# Predicted effects of binder replacements against a Rhizorhabdus wittichii response regulator receiver protein

The target is the response regulator receiver protein from Rhizorhabdus wittichii, and the binder is a nanobody. Residues are numbered sequentially along each chain.

Target sequence: MTADLTPSARILIVEDNVAVARSLEILLTYLGHRCAATASAEEAERLDHQLFDLALVDILLPGASGLALADRIAARRPGIGIILMTGSPAHLHHPVAGFRRVLLKPFRPRELEEAIAHALRQRRRVEERRLAPLR

Starting binder sequence: QVKLQESGGGLVQPGGSLRLSCASSVPLSSINDFGWYRQAPGKQRELVAGINSGGRTNYADSVKGRFTISRDDAKNTVFLQMNSLTTEDTAVYYCNAQIKSGNIIDLYWGQGTQVTVSS

Structure prediction before any mutation:
């Protein structure tokens, strides 16, 4: 069954746990998205971020902060949707600028789908304002 | 989008008091949790006080009995009353708001307000 309420997107997954990353890839592909999964901040930073609409980033990564990575990705690709993931609310106390959306693990497939749909709608509204300045 | 604006910081002598305000661009009833956090130079940001939608509060041990968090839903504002201040309370104070829907958590931070406790 496809997710006919959610537009297709290109999604960068940054998740060091192989089983979690695989499960996310399977679910997101089933929902009609295209994914690139990476297991580290270094690997994720080597990719061309212009190819992605969304990044789904675990806050805890080996040897790195997923929060800092997400900030760098957003700086390089303005308008990319950022969704953070964590297993613990205690990790939400690190300094972040402005707004952040977080999925608390374990999350249901519908919660992931809803977060993605919201992020895609937000991107579309920004793009529409940029292309229609006099209206 | 929720916008948070802190105010009320400044320079104060030890033993003095300050009241911080955090104005929200949306009704407080739409927000699950508010927190005041602080960050001193060279230190990590730490929770100072929190208040949930039901009015339950919690405090860091270092401020219990001296600080009081409160909310005024009619003014869309959360306050931090800080009494008996010491130099150890010098920091930038940040307001945080959390909106939760199941396991989706939206986090919003203000830009901070400086509190300096000095003779």
């Amino acid at each position: 069954m496809t997710a006919d309420l959610t537009p297709s997107a290109r999604i960068l997954i940054v998740e060091d746990n192989v089983a979690v990353a695989r499960s996310l890839e399977i679910l997101l592909t089933y929902l009609g998205h295209r994914c690139a999964a990476t297991a580290s901040a270094e690997e994720a930073e080597r990719l061309d971020h212009q190819l992605f609409d969304l990044a789904l980033v675990d806050i805890l990564l080996p040897g790195a902060s997923g929060l800092a990575l997400a900030d760098r990705i957003a700086a390089r690709r303005p308008g990319i949707g950022i969704i953070l993931m964590t297993g613990s609310p205690a990790h939400l106390h690190h300094p972040v600028a402005g707004f952040r959306r977080v999925l608390l693990k374990p999350f249901r497939p519908r919660e992931l789908e809803e977060a993605i749909a919201h992020a895609l709608r937000q991107r579309r509204r920004v793009e529409e304002r940029r292309l229609a300045p006099l209206r | 989008q929720v916008k948070l604006q802190e105010s009320g910081g400044g320079l104060v002598q030890p033993g003095g008091s300050l009241r911080l305000s955090c104005a929200s661009s949306v009704p407080l009833s739409s927000i699950n949790d508010f927190g005041w956090y602080r960050q001193a130079p060279g230190k990590q940001r730490e929770l100072v006080a929190g208040i949930n939608s039901g009015g339950r509060t919690n405090y860091a041990d270092s401020v219990k009995g001296r600080f009081t968090i409160s909310r005024d839903d009619a003014k869309n504002t959360v306050f931090l009353q800080m009494n008996s201040l010491t130099t150890e309370d010098t920091a930038v104070y940040y307001c945080n708001a959390q909106i939760k829907s199941g396991n989706i958590i939206d986090l919003y931070w203000g830009q901070g307000t400086q509190v300096t406790v000095s003779s």

Every structure and every effect on binding described here is computed, not measured: each call rests on how a structure prediction model judged the interface.

## G102R and D106Q

The way I see it, combining G to R at position 102 with D to Q at position 106 is a large predicted loss for binding, so the starting design remains the best design so far. Both positions lie in CDR3. In the starting design, G102 only grazes target E111, while D106 lies against target F99 and forms a salt bridge with target R101. The mutant has no reliably placed interface, so its new contacts cannot be read. Q is polar but uncharged, so losing the salt bridge probably contributes, though the pair does not separate the two replacements.

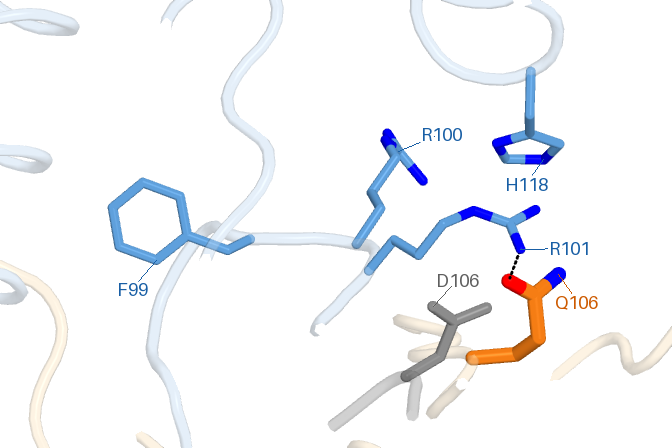
Close-up of D106Q with target residues F99, R100, R101 and H118; the old side chain is gray, the new one orange and the target blue. Throughout, dashed lines are the polar contacts of just the one model drawn; the description keeps to bonds found in a majority of the models.

## I105T

In this binder, I to T at position 105 is predicted to reduce binding, by a plain margin, and the starting design stays in place. I105 sits in the middle of CDR3, where its side chain rests against target L92 and L104 and its backbone hydrogen-bonds to the backbone of target V102. The model does not settle on a dependable pose for the mutant. T is smaller and more polar than I, which probably suits the greasy L92 and L104 less well.

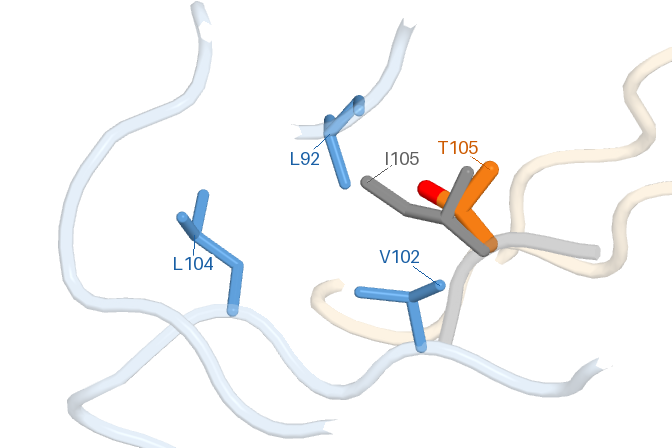
Close-up of I105T with target residues L92, V102 and L104.

## I105P

Predicted affinity for the I105P variant goes down by a large margin against the same starting design, which is kept. The position is the one just described, with its side chain against target L92 and L104 and its backbone paired with target V102. No trustworthy arrangement emerges for the mutant. P has no backbone N-H to offer and restricts the chain, so it is probably a poor fit where the backbone itself bonds to the target.

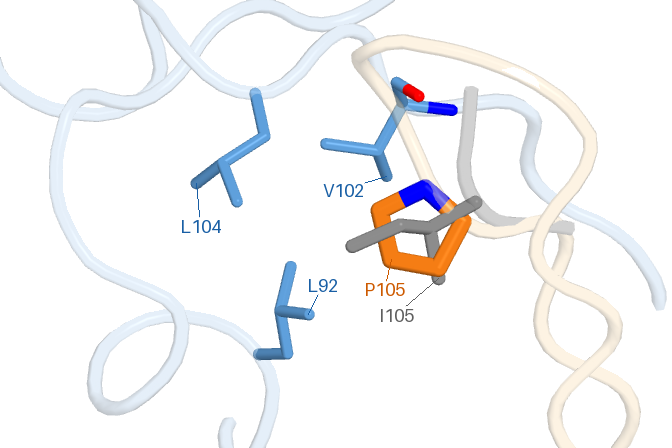
Close-up of I105P, laid onto the earlier design's pose, with target residues L92, V102 and L104.

## G102R, N103D and I104L

The way I see it, the triple replacement of G to R at position 102, N to D at position 103 and I to L at position 104 is a large predicted loss for binding, and the starting design is still the best design so far. In that design, N103 pairs with the backbone of target L104, its side chain hydrogen-bonds to the backbone of target P106, and both its backbone and its side chain hydrogen-bond to target E111. I104 lies against target R101, L103, E111 and E114. The mutant's interface is too uncertain to interpret. D103 would place a negative charge near the acidic E111, a plausible cause, but the three replacements cannot be told apart.

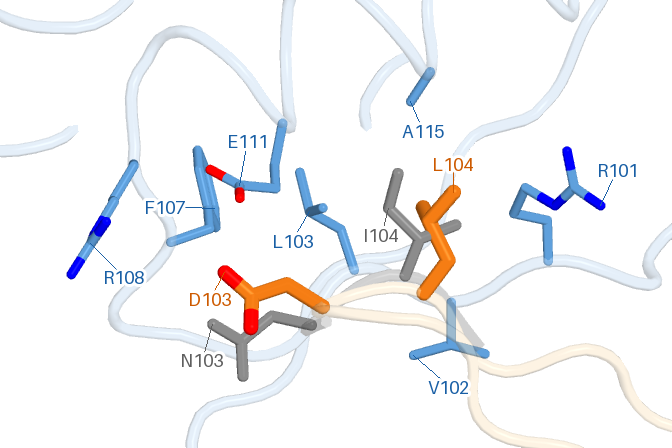
Close-up of N103D and I104L with target residues R101, V102, L103, F107, R108, E111 and A115.

## N103F and I105Y

In this binder, N to F at position 103 together with I to Y at position 105 is predicted to reduce binding strongly, and the starting design is retained. N103 supplies the hydrogen bonds to target L104, P106 and E111, while I105 fills the space beside target L92 and L104. The model offers no firm placement for the mutant. F cannot replace the side-chain hydrogen bonds of N, which may account for part of the loss; the share due to Y105 is unknown.

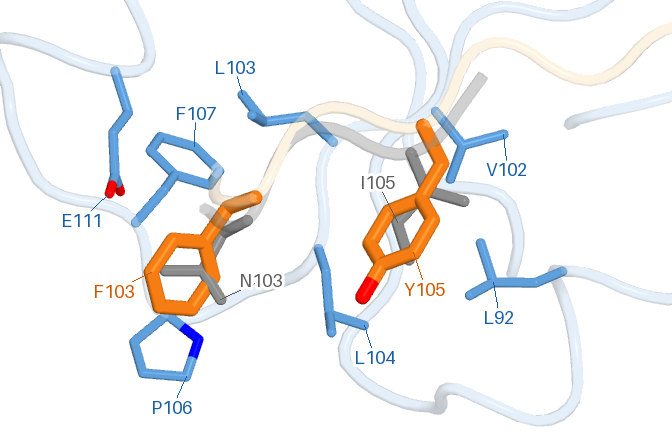
Close-up of N103F and I105Y with target residues L92, V102, L103, L104, P106, F107 and E111.

## N103Y and Y108P

Predicted affinity for the variant with N to Y at position 103 and P in place of Y at position 108 goes down by a large margin, leaving the starting design ahead. N103 holds the polar contacts already described, and Y108, near the end of CDR3, lies against target F99. Where the mutant would sit is unresolved. P108 removes an aromatic ring from beside F99, which may hurt, but the effect of Y103 is mixed in with it.

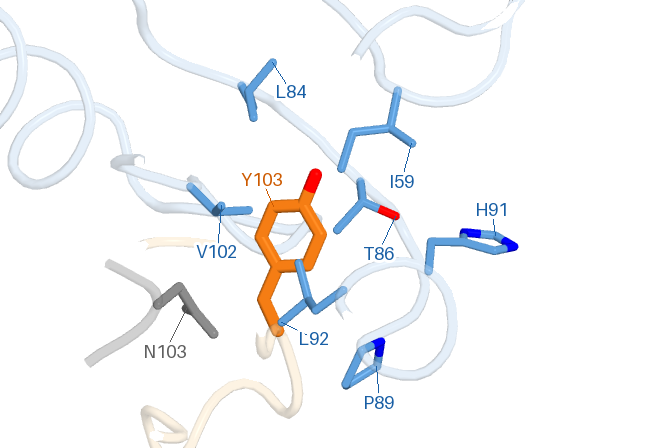
Close-up of N103Y, laid onto the earlier design's pose, with target residues I59, L84, T86, P89, H91, L92 and V102.

## N103R and I104L

The way I see it, N to R at position 103 with I to L at position 104 is a plain predicted gain for binding, and this mutant becomes the best design so far. R103 keeps the backbone pairing with target L104, the side-chain hydrogen bond to the backbone of target P106, and the contacts with target L104, F107 and E111. It gives up both hydrogen bonds to E111. L104 of the binder still touches target R101 and L103, but now meets A115 and H118 instead of E111 and E114. A positive charge near the acidic E111 is a likely benefit, although the two replacements arrive together and neither can be credited alone.

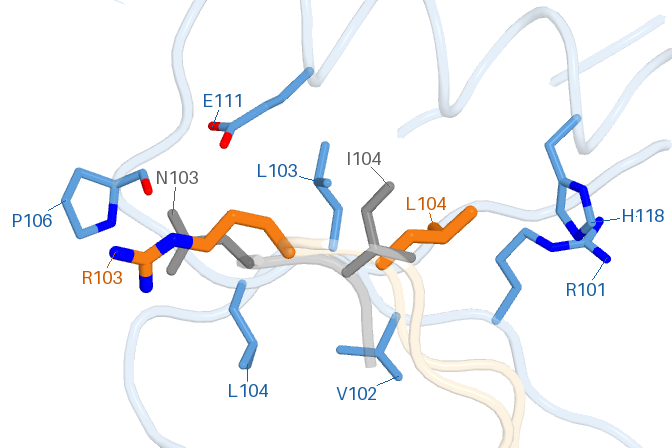
Close-up of N103R and I104L with target residues R101, V102, L103, L104, P106, E111 and H118.

## L104W and L107D

In this binder, L to W at position 104 plus L to D at position 107 is predicted to reduce binding by a large margin, so the design with R103 and L104 is kept. There, binder L104 nestles among target R101, L103, A115 and H118. Binder L107 lies against target L92, R100 and V102, and its backbone pairs with that of R100. The mutant yields no interface that can be trusted. W is much bulkier than L, and D puts a charge where a greasy side chain met L92 and V102; either could be responsible.

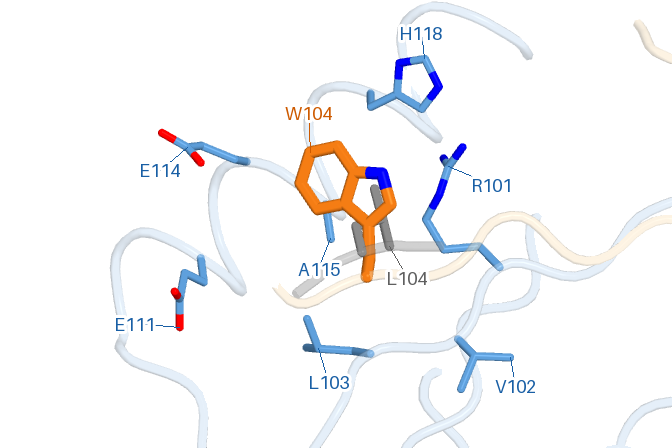
Close-up of L104W with target residues R101, V102, L103, E111, E114, A115 and H118.

## L104G

Predicted affinity for the L104G variant drops far below that of the best design so far, which is unchanged. This replacement stands alone, so the loss belongs to position 104. Binder L104 touches target R101, L103, A115 and H118, and the mutant has no credible pose to compare. G has no side chain beyond a hydrogen, so the simplest inference is that the greasy contact with L103 and A115 is lost.

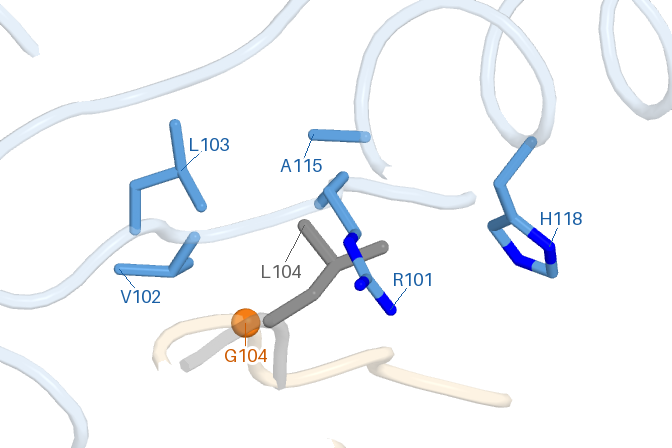
Close-up of L104G with target residues R101, V102, L103, A115 and H118.

## S101R

The way I see it, S to R at position 101 is a plain predicted gain for binding, and the mutant becomes the best design so far. S101, early in CDR3, has no lasting contact with the target. R101 of the binder hydrogen-bonds to target H118 and lies against it. The longer, polar side chain probably reaches a helix residue that S is too short to touch.

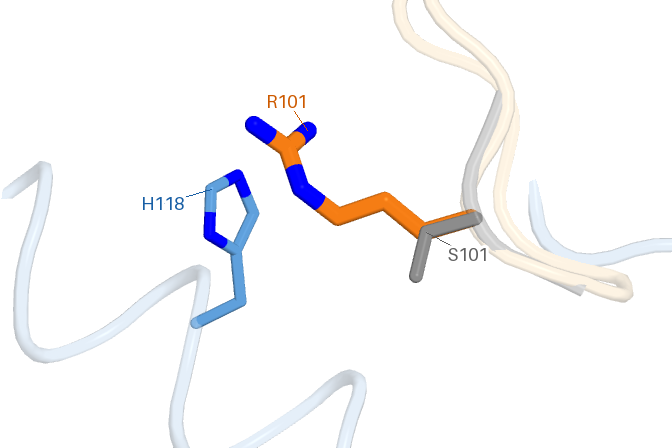
Close-up of S101R with target residue H118.

## R56K, G102S and Y108W

In this binder, R to K at position 56, G to S at position 102 and Y to W at position 108 are together predicted to boost binding by a plain margin, and the mutant is carried forward. Position 56, in CDR2, has no steady target contact before or after. S102 gains a hydrogen bond and packing contact with target E111, where G102 had no lasting contact. W108 stays against target F99, as Y108 did. Elsewhere, Y37 loses a hydrogen bond to target H93 and L107 loses its contact with target V102. The new hydrogen bond to E111 is a reasonable explanation, but the gain cannot be assigned to one replacement.

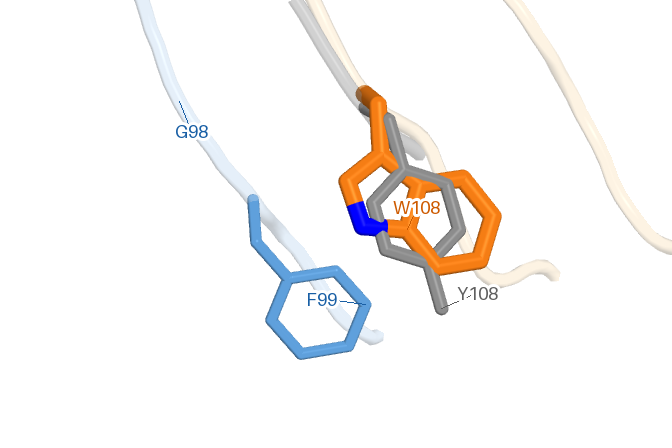
Close-up of Y108W with target residues G98 and F99.

## W108L

Predicted affinity for the W108L variant goes down by a plain margin, and W108 is kept. Both side chains lie against target F99, so the listed contacts do not show the difference. L is smaller and lacks an aromatic ring, and a poorer match to the aromatic F99 is the likeliest reason.

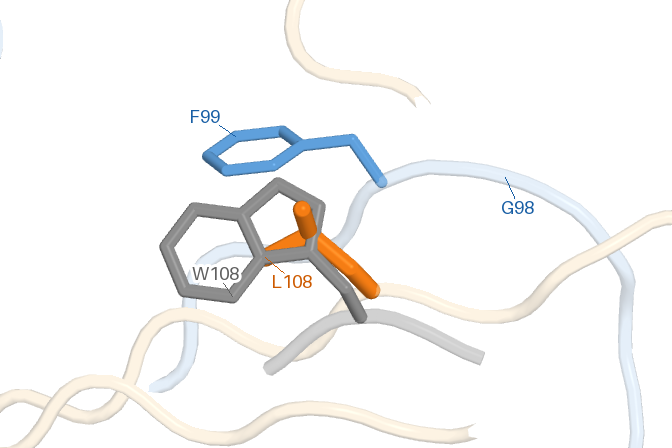
Close-up of W108L with target residues G98 and F99.

## L104F

The way I see it, L to F at position 104 is a large predicted loss for binding, and the best design so far keeps its L. F104 still touches target R101, L103 and A115, but meets E114 instead of H118. Its neighbors suffer too: binder R101 leaves H118 and comes close to the like-charged target R101, S102 loses its hydrogen bond to E111, and the R103 side chain loses one to the backbone of target L104. The larger ring probably crowds this site and disturbs the residues around it.

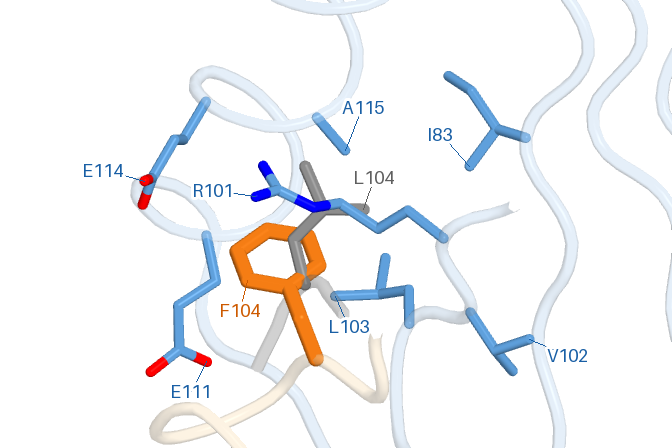
Close-up of L104F with target residues I83, R101, V102, L103, E111, E114 and A115.

## R103F

In this binder, R to F at position 103 is predicted to reduce binding strongly, and R103 stays. The R103 side chain hydrogen-bonds to the backbone of target L104, K105 and P106 and lies against F107 and E111. F103 keeps only the backbone pairing with L104 and the contact with E111, adding contacts with L103, E114 and A115. S102 also loses its hydrogen bond to E111. F has neither charge nor hydrogen-bonding groups in its side chain, so the new packing probably does not repay the lost polar contacts.

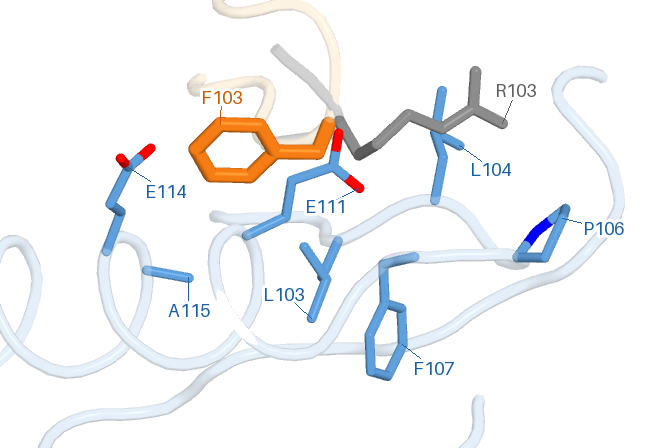
Close-up of R103F with target residues L103, L104, P106, F107, E111, E114 and A115.

## I105F

Predicted affinity for the I105F variant goes down by a plain margin, and I105 is retained. F105 keeps every listed contact of I105: target L92 and L104 beside the side chain, and the backbone pairing with V102. The only recorded loss is L107's contact with target R100. The contacts explain little here; the greater bulk of F may fit less comfortably.

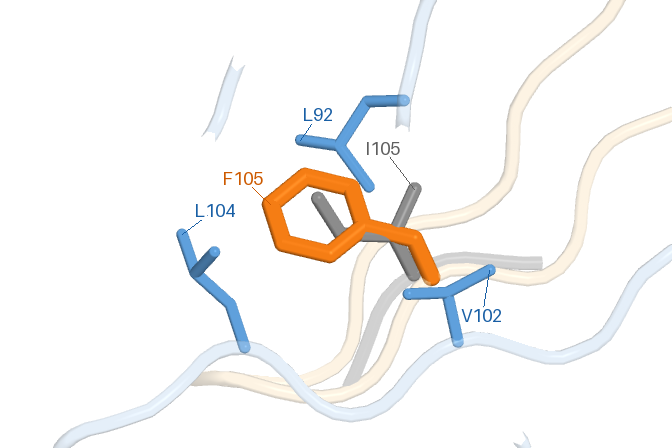
Close-up of I105F with target residues L92, V102 and L104.

## D106N

The way I see it, D to N at position 106 is a large predicted loss for binding, and the best design so far stands. D106 lies against target F99, forms a salt bridge with target R101 and hydrogen-bonds to target H118. N106 keeps only the F99 contact. Binder R101 and L104 also lose their contacts with H118, while L107 regains V102. N is close to D in size but uncharged, so the missing negative charge is the probable cause.

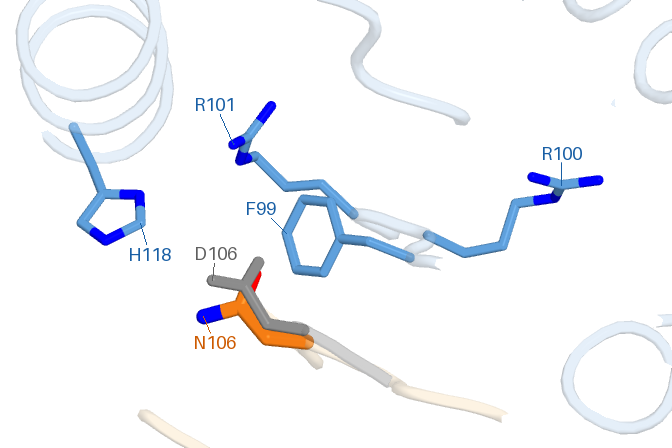
Close-up of D106N with target residues F99, R100, R101 and H118.

## Final design

The overall best is the mutant that combines R56K, S101R, G102S, N103R, I104L and Y108W. Its predicted binding is far better than that of the starting design, and its modelled interface is confident.

Final binder sequence: QVKLQESGGGLVQPGGSLRLSCASSVPLSSINDFGWYRQAPGKQRELVAGINSGGKTNYADSVKGRFTISRDDAKNTVFLQMNSLTTEDTAVYYCNAQIKRSRLIDLWWGQGTQVTVSS

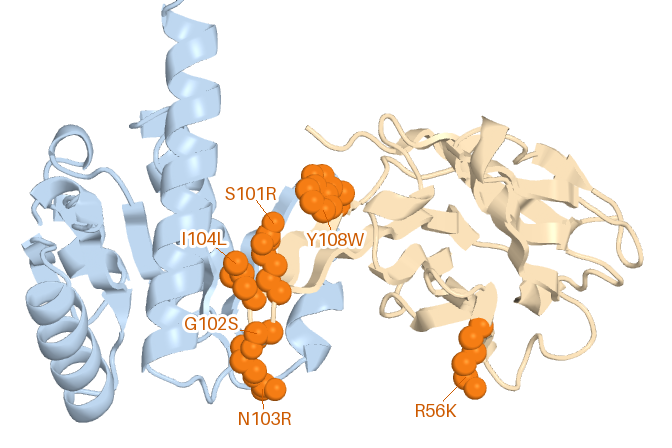
The whole final complex, with the target pale blue, the binder pale orange and the side chains that differ from the start shown as orange spheres.

## What this target wants from a binder

The predictions favor a CDR3 that runs along target residues 99 to 107 and reaches the helix from E111 to H118. Its center needs a greasy side chain of moderate size. At position 105, I is preferred over T, P and F, each tested alone. At position 104, L is preferred over G and F, also tested alone; its advantage over the original I is unproven, because it arrived with R103.

Around that core, charge and polarity matter. Position 106 calls for the negative charge of D opposite target R101, since N alone costs a great deal. Position 103 favors R, which reaches the backbone of target L104, K105 and P106 beside the acidic E111; F alone is a large loss, while D and Y failed only in combinations. R at position 101 helps by itself, through H118. S at position 102 gains a contact with E111, but its benefit is not isolated, and R there appeared only in losing combinations.

Position 108 favors an aromatic side chain against target F99: W beats L directly, though W over Y is untested on its own. L107 is best left greasy, with the caution that D was tried there only alongside W104. Position 56 touches nothing steadily, and its replacement teaches little. What to avoid, on these predictions, is P at position 105, a missing or oversized side chain at 104, and the loss of charge at 103 or 106.